Target, a PspA/IM30 family protein from Pseudoxanthomonas: MPDTLKTLFKRIQEGMEGVADAVLGDRAERLLDEEIRAIDDALHGARGEHAAAKARRVANEQHQAAITARIGEAEARVETALKQGRATLARTAADQVVHLEAERSQRMHEGHVLGTQERQFAHVVEQLEGRLRRLKHQLDILRASNRLQRAQATVARRQPGDALYPEPAFASAARMKQRRAPIEGTGVTGQRKHRKTADDPAQAVLDRARKRITSSARKR

Starting binder, a 119-residue nanobody: EVQLVESGGGVVQPGGSLRLSCAASGSIFSLNVMAWYRQAPGKQRELVALITSSGLSESADSVKGRFTISRVNAKDTVYLQMNSLRPEDTALYYCYMLLLRGDLPLNYWGQGTLVTVSS

Modelled complex:
Amino acid sequence: MPDTLKTLFKRIQEGMEGVADAVLGDRAERLLDEEIRAIDDALHGARGEHAAAKARRVANEQHQAAITARIGEAEARVETALKQGRATLARTAADQVVHLEAERSQRMHEGHVLGTQERQFAHVVEQLEGRLRRLKHQLDILRASNRLQRAQATVARRQPGDALYPEPAFASAARMKQRRAPIEGTGVTGQRKHRKTADDPAQAVLDRARKRITSSARKR
Amino acid sequence: EVQLVESGGGVVQPGGSLRLSCAASGSIFSLNVMAWYRQAPGKQRELVALITSSGLSESADSVKGRFTISRVNAKDTVYLQMNSLRPEDTALYYCYMLLLRGDLPLNYWGQGTLVTVSS
Repeated sequence: MPDTLKTLFKRIQEGMEGVADAVLGDRAERLLDEEIRAIDDALHGARGEHAAAKARRVANEQHQAAITARIGEAEARVETALKQGRATLARTAADQVVHLEAERSQRMHEGHVLGTQERQFAHVVEQLEGRLRRLKHQLDILRASNRLQRAQATVARRQPGDALYPEPAFASAARMKQRRAPIEGTGVTGQRKHRKTADDPAQAVLDRARKRITSSARKR
Repeated sequence: EVQLVESGGGVVQPGGSLRLSCAASGSIFSLNVMAWYRQAPGKQRELVALITSSGLSESADSVKGRFTISRVNAKDTVYLQMNSLRPEDTALYYCYMLLLRGDLPLNYWGQGTLVTVSS
């Protein structure tokens, strides 16, 4: 390759270099990998809690359906007793309808609470999934930058006049840029728009996971 | 656009403590890695500690157990608590940010704050 083209290639690669040195790049990559593992663990737990909350809501719905069937049976007894002219028996069956209707109303209120809990856990799962996707893409950016930096070091050690094909380093960075999802514009910045309030349950889960990671990192 | 401002440097006796601060200014709403570097006279700049946006951190072996990096989420400010200071810790300390915005990482450096450890 002409010396002028090699110089232009180096300038293009320098514009894509993203870390101060290889030590920082390697350590940052390891720490971000560690965070991904912690988010995966939190996500697994949150999915379990969501499934349990859904199961409780479904069980409550089944209970309500059973009470509705009992109400129908009691209403039929009222009708039968009225047709037979048995007023006391009709009143007794009607009193049972009233009790069953009250019980169903309480189960419906409980069902509303269970539905809210299910939606809260579903929201936590969605937030963790989004954070995981964003973090994985940002780690890919860092890995590509680290590979480019290592490839530039290899190219610099080779003589410029050798059959130098910088395409592996240049092509890897270009392919990473072309395949990169635009997570940066919607990633951590997007989640910070939920104001970091005390009612951010996904942040609370992540905080607990980070504490576990920090405790483990100290043992290394 | 991003500016890093260090503070907290000074003169301290061996065994003493200092806390360095680095405040980042500008619109920082993306994943970043912040770090402290130091450069002693006649030596190459070296990484002292780094911390991710989520708070995961690591210190260089030469300062592990003595220096602790931390950050305050709401302020984009990173701290370096330096305990049990030794004369060999004397250096110009630089704040650094790796900003992972868009499709390219960006590098930012502070001007540095001097730490002198002497009797």

The site comprised a target loop from Met16 to Asp21, the helical stretch from Val23 to Glu35, and another helical stretch around Leu135 to Ser145. It mixed exposed leucines with charged side chains. Numbering is sequential along each chain rather than by an antibody scheme. All structures and binding effects here were computed, not measured, and may be mistaken.

## Step 1: Leu50Val

Binder Leu50, in CDR2, nestled against target Leu24, Arg27, Ala28 and Leu31. The takeaway for Leu50Val was that predicted binding deteriorated. The variant had no reliable pose, but valine was probably too short to fill this largely hydrophobic patch. The starting design remained the current lead.

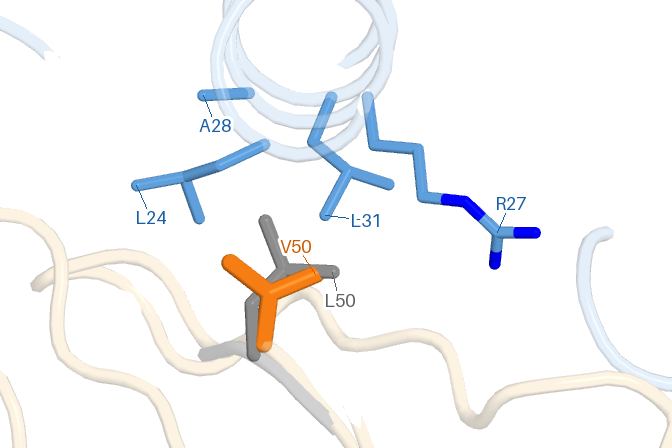
Leu50Val beside target Leu24, Arg27, Ala28 and Leu31, with the old side chain gray, the new one orange and target residues blue. Here and below, any dashes link polar atoms that lie close in one sampled model; only those that persist from model to model count as bonds in the text.

## Step 2: Phe29Lys, Ser54Pro, Arg101Leu

Phe29 in CDR1 grazed target Val188, Ser54 in CDR2 hydrogen-bonded to target Glu35, and Arg101 in CDR3 had no consistent partner. With these substitutions, the binder ranked far below the current lead in predicted binding and was dropped. It could not be placed confidently. Proline removes the serine hydroxyl and restricts the backbone, a plausible cause, though the other substitutions may have contributed.

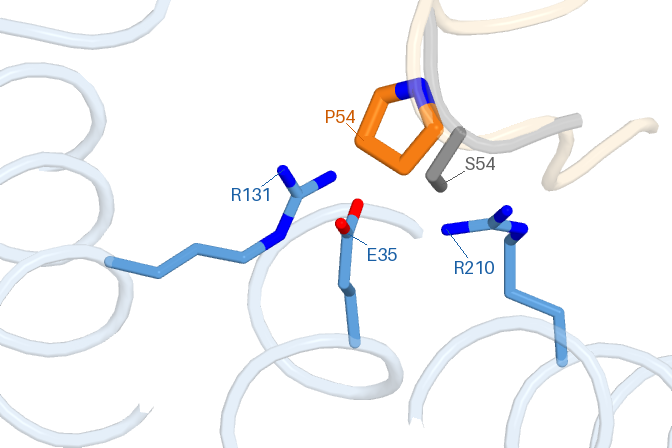
Ser54Pro with target Glu35, Arg131 and Arg210.

## Step 3: Leu100Phe

Leu100 in CDR3 only brushed target Gln138. The short version for Leu100Phe was better predicted binding, and the variant became the current lead. In a shifted pose, the ring lay against target Gln138 and Leu142, and binder Asp103 gained a hydrogen bond to target His137. The larger side chain apparently reached helix surface that leucine had left uncovered.

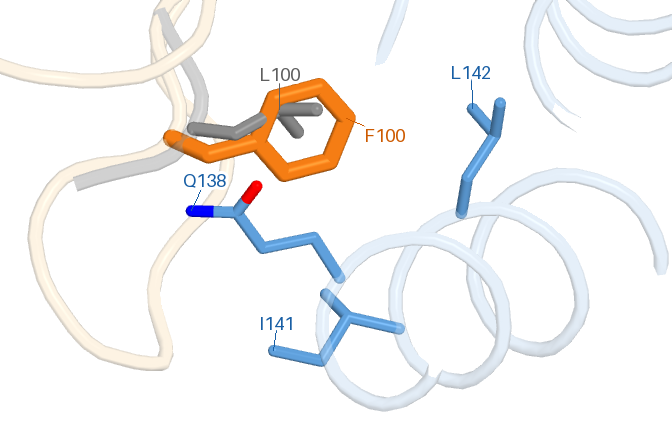
Leu100Phe with target Gln138, Ile141 and Leu142.

## Step 4: Glu58Met

Glu58 in CDR2 formed salt bridges with target Arg27 and Arg30 and rested on target Leu31. Glu58Met appeared highly detrimental to modelled binding and was not kept. No dependable pose emerged. Methionine has similar length but no charge, suggesting that pairing with the arginines mattered more than packing.

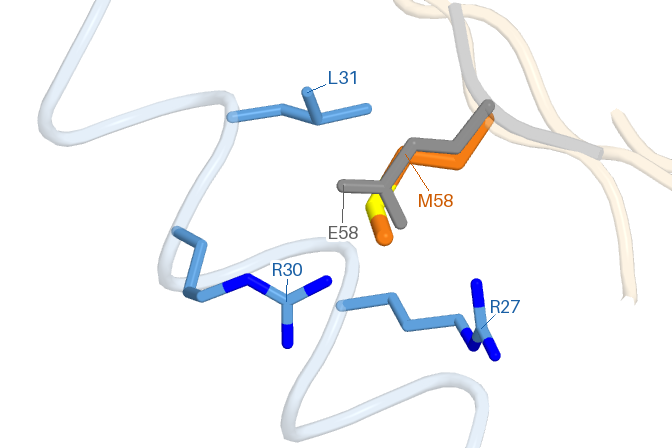
Glu58Met with target Arg27, Arg30 and Leu31.

## Step 5: Leu50Gly

Binder Leu50 still covered target Leu24, Arg27, Ala28 and Leu31. The Leu50Gly variant's predicted grip was far looser than the current lead's, and it was discarded. Its placement was uncertain. Removing the side chain probably left a larger gap than valine had, and may also have loosened the backbone.

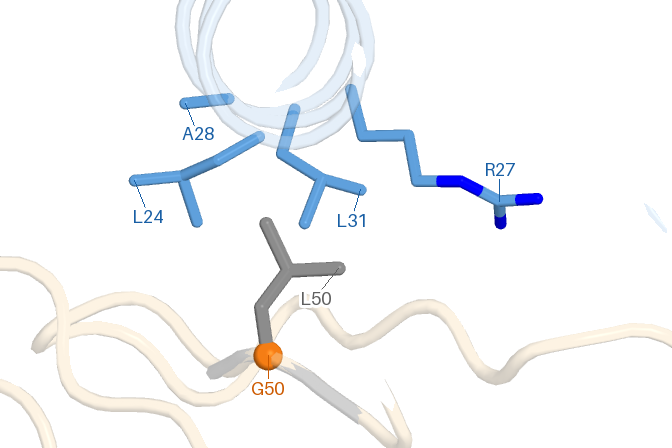
Leu50Gly with target Leu24, Arg27, Ala28 and Leu31.

## Step 6: Leu31Ile, Glu58Gly, Asp103Gly

The binder's Leu31, in CDR1, touched target Leu135 and Gln138. Its Glu58 paired with target Arg27 and Arg30, and its Asp103 bonded to target His137. In brief, the combination seemed to hurt predicted binding badly, and the current lead stood. No trustworthy pose was found. Losing both carboxylates was a likely cost, consistent with step 4, but the individual effects could not be separated.

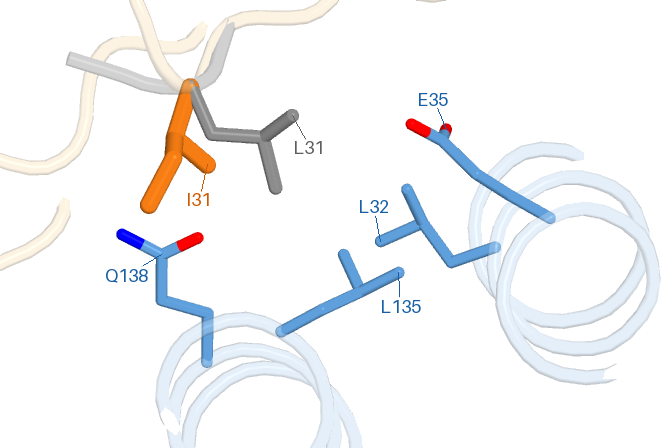
Binder Leu31Ile with target Leu32, Glu35, Leu135 and Gln138.

## Step 7: Asn107Trp

Asn107 in CDR3 made a backbone-to-backbone hydrogen bond with target Met16, while its side chain bonded to the backbone of target Met16 and Gly18. The takeaway for Asn107Trp was that computed binding deteriorated sharply, so asparagine stayed. The variant's position was unresolved. A bulky indole presumably could not reproduce the small amide's bonds to the loop.

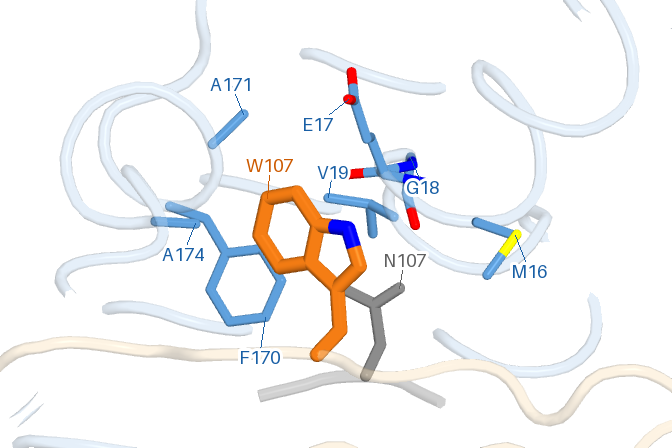
Asn107Trp with target residues including Met16, Glu17, Gly18 and Val19.

## Step 8: Ser57Arg, Leu106Ile, Asn107Ile

Ser57 in CDR2 skimmed target Leu31. In CDR3, Leu106 lightly touched target Met16 and Glu17, and Asn107 held the target loop's backbone. With these substitutions, the binder was predicted to rank far below the current lead and was set aside. It lacked a convincing pose. Loss of the amide at binder position 107 was again a suspect, although it was not isolated here.

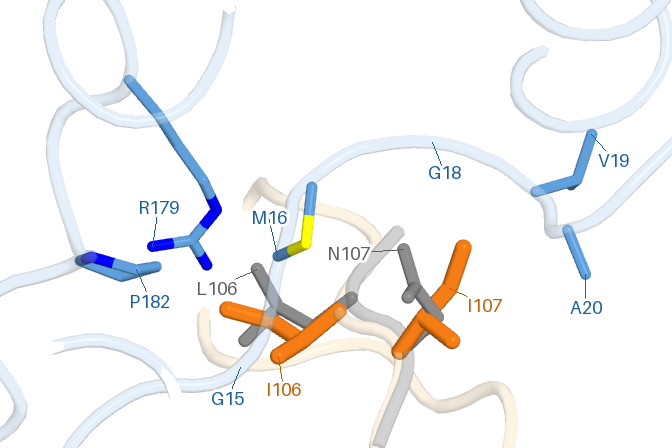
Asn107Ile and Leu106Ile with target residues including Gly15, Met16, Gly18 and Val19.

## Step 9: Pro105Ile

Pro105 in CDR3 shared a backbone hydrogen bond with target Gly18 and leaned on target Ile141. The short version for Pro105Ile was better expected binding, making this the current lead. The pose shifted, with isoleucine contacting target Gly18, Val19, Ile141 and Leu142, and binder Phe100 reaching target Leu32. The branched hydrophobic side chain probably filled the space between the target's loop and helix more fully.

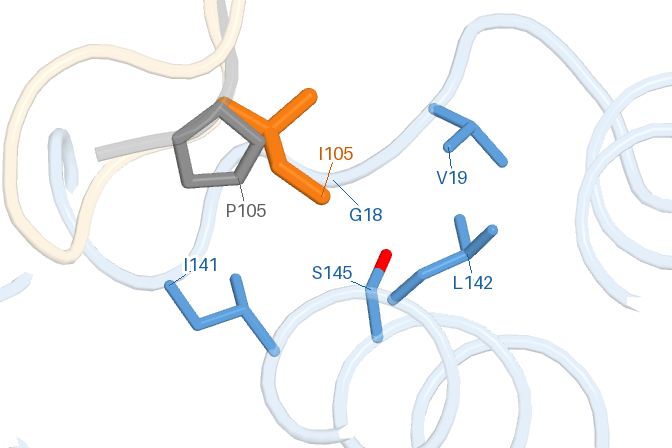
Pro105Ile with target Gly18, Val19, Ile141, Leu142 and Ser145.

## Step 10: Leu31Tyr, Glu58Asp, Arg101Val

Binder Leu31 sat against target Leu135 and Gln138, binder Glu58 paired with target Arg27 and Arg30, and binder Arg101 had no lasting contact. Together the substitutions appeared beneficial to predicted binding, and all three entered the current lead.

In the adjusted pose, binder Tyr31 kept leucine's partners, added target Leu32 and Glu35, and hydrogen-bonded to the latter. Binder Asp58 paired only with target Arg27, and binder Val101 remained unengaged. Binder Phe100 lost target Leu32, and binder Ile105 lost target Val19. Tyrosine spanning both helical stretches could explain the gain, but it was never tested alone.

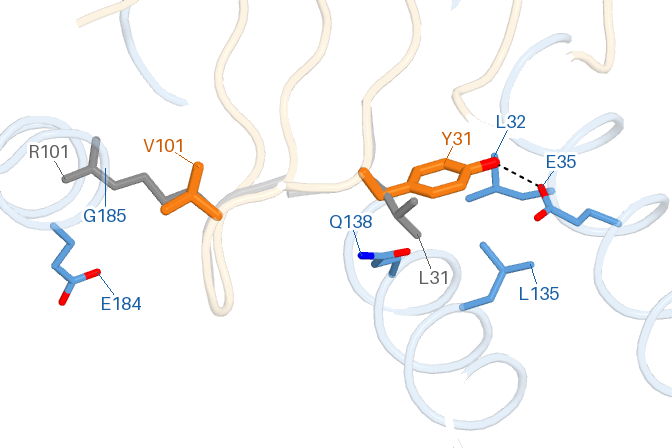
Binder Leu31Tyr and Arg101Val with target residues including Leu32, Glu35, Leu135 and Gln138.

## Step 11: Tyr31Thr, Gly102Gln, Ile105Lys

Binder Tyr31 spanned target Leu32, Glu35, Leu135 and Gln138. In CDR3, Gly102 grazed target His137 and Ile141, while Ile105 covered target Ile141 and Leu142 and shared a backbone bond with target Gly18. This variant's modelled grip was far looser than before, and it was dropped.

The binder adopted a different pose. Its Thr31 hydrogen-bonded to target Gln138, its Lys105 bonded to target Ser145, and its Gln102 stayed peripheral. These polar contacts apparently could not repay the lost hydrophobic packing.

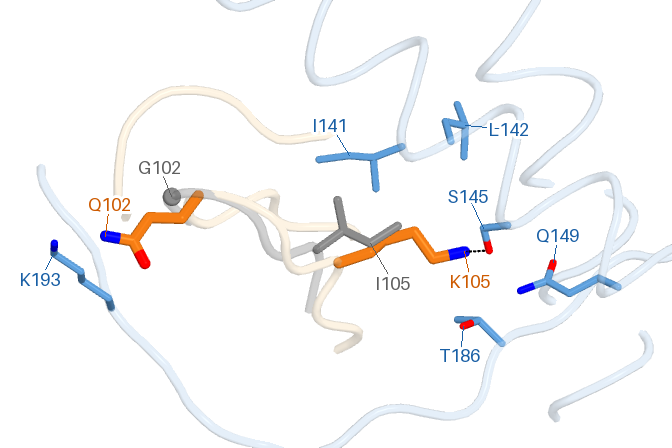
Ile105Lys and Gly102Gln with target residues including Ile141, Leu142 and Ser145.

## Step 12: Leu98Phe

Leu98 in CDR3 rested on target Val19. In brief, Leu98Phe seemed neutral for predicted binding and was not adopted. The pose shifted, and the ring touched target Leu24, Ala28 and Leu142 as well as Val19. The contacts did not explain why this broader packing brought no gain.

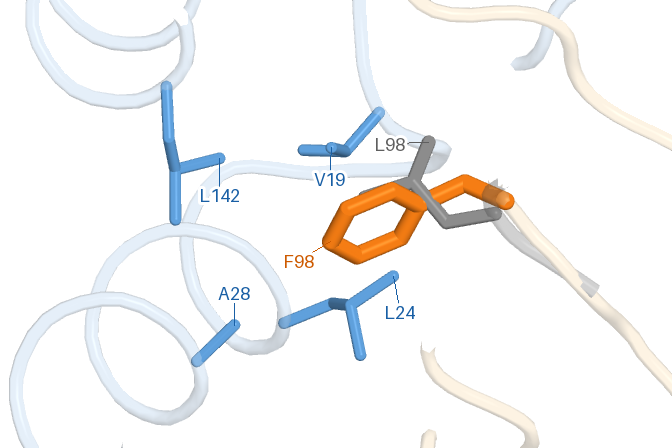
Leu98Phe with target Val19, Leu24, Ala28 and Leu142.

## Step 13: Phe100Leu

Binder Phe100 lay against target Gln138 and Leu142. The takeaway for reverting it to leucine was that predicted binding deteriorated, so phenylalanine stayed. In a shifted pose, leucine still touched target Gln138 and bonded to it through its own backbone, but neither it nor binder Ile105 reached target Leu142. As in step 3, covering that leucine seemed to matter.

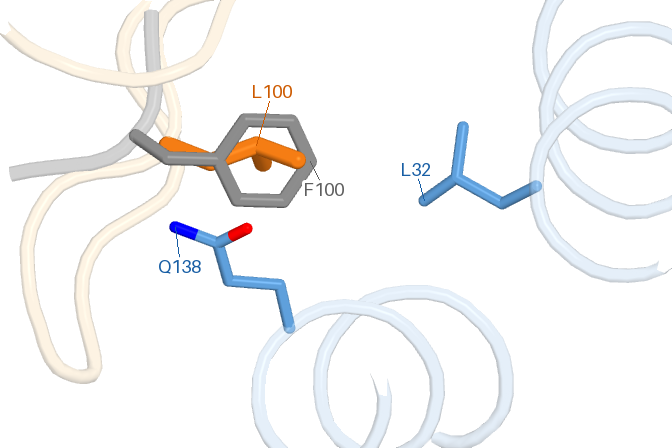
Phe100Leu with target Leu32 and Gln138.

## Step 14: Leu106Ile

Binder Leu106 made only glancing contact with target Gly15 and Met16. With Leu106Ile, the binder ranked alongside the current lead in predicted binding and did not replace it. Isoleucine had no stable partner, and a pose shift brought binder framework Tyr94 onto target Phe170. This tolerance suggested that the other substitutions drove the loss in step 8.

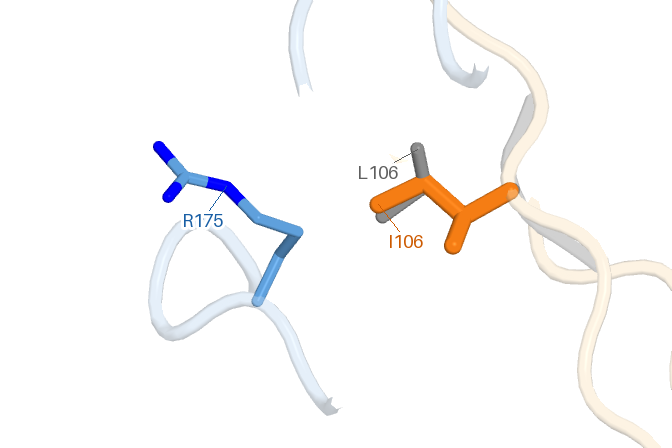
Leu106Ile with target Arg175.

## Step 15: Ser59Asn

Ser59 in CDR2 hydrogen-bonded through its backbone to target Arg27. The short version for Ser59Asn was essentially no predicted change, and serine was retained. Asparagine kept the bond despite a pose shift, probably because a backbone contact depends little on the side chain.

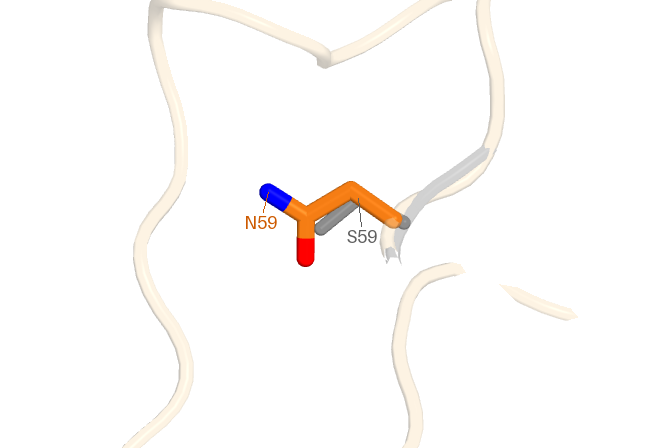
Ser59Asn, with no target residue near enough to be drawn.

## Step 16: Leu50Phe

Binder Leu50 remained seated among target Leu24, Arg27, Ala28 and Leu31. Leu50Phe appeared strongly detrimental to computed binding and was rejected. The complex could not be modelled with confidence. Since smaller residues had also fared worse, the patch probably suited leucine's size and shape, and the rigid ring may have crowded it.

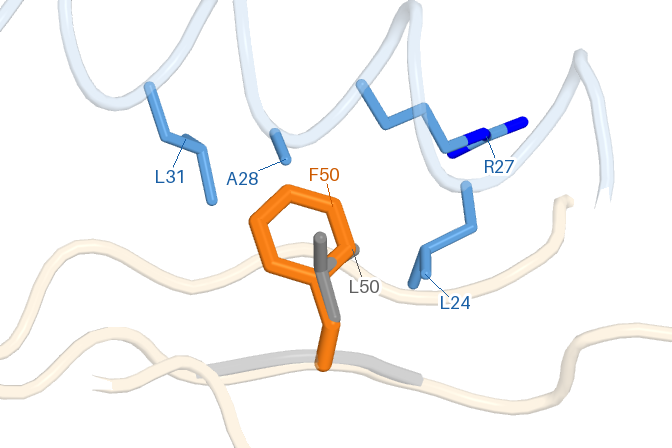
Leu50Phe with target Leu24, Arg27, Ala28 and Leu31.

## The resulting design

The best design came from step 10 and carried Leu31Tyr, Glu58Asp, Leu100Phe, Arg101Val and Pro105Ile. Its predicted binding was far better than the starting design's, and its interface was modelled with moderate confidence.

Final sequence: EVQLVESGGGVVQPGGSLRLSCAASGSIFSYNVMAWYRQAPGKQRELVALITSSGLSDSADSVKGRFTISRVNAKDTVYLQMNSLRPEDTALYYCYMLLFVGDLILNYWGQGTLVTVSS

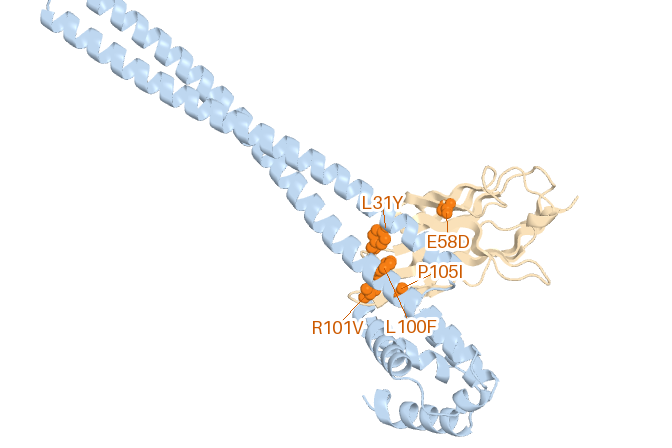
The whole final complex, with the target pale blue, the binder pale orange and side chains that differ from the start as orange spheres.

## What this target wants

The predictions favored fitted hydrophobic side chains on the binder: leucine at 50 against target Leu24, Ala28 and Leu31, phenylalanine at 100 over target Gln138 and Leu142, and isoleucine at 105 against target Ile141 and Leu142. Tyrosine at binder position 31 linked both helical stretches, although its support came only from combined substitutions.

Among polar contacts, they favored an acidic residue at binder position 58 facing target Arg27, and asparagine at 107 holding the target loop's backbone. Binder Tyr37, Leu47, Leu56, Tyr96 and Trp109 also lined the interface but were never varied.

The predictions disfavored resizing binder Leu50, removing the charge at 58 or replacing the amide at 107 with a hydrophobic group. Making both 31 and 105 more polar also accompanied a large loss, while the modest changes at 59, 98 and 106 offered no predicted advantage.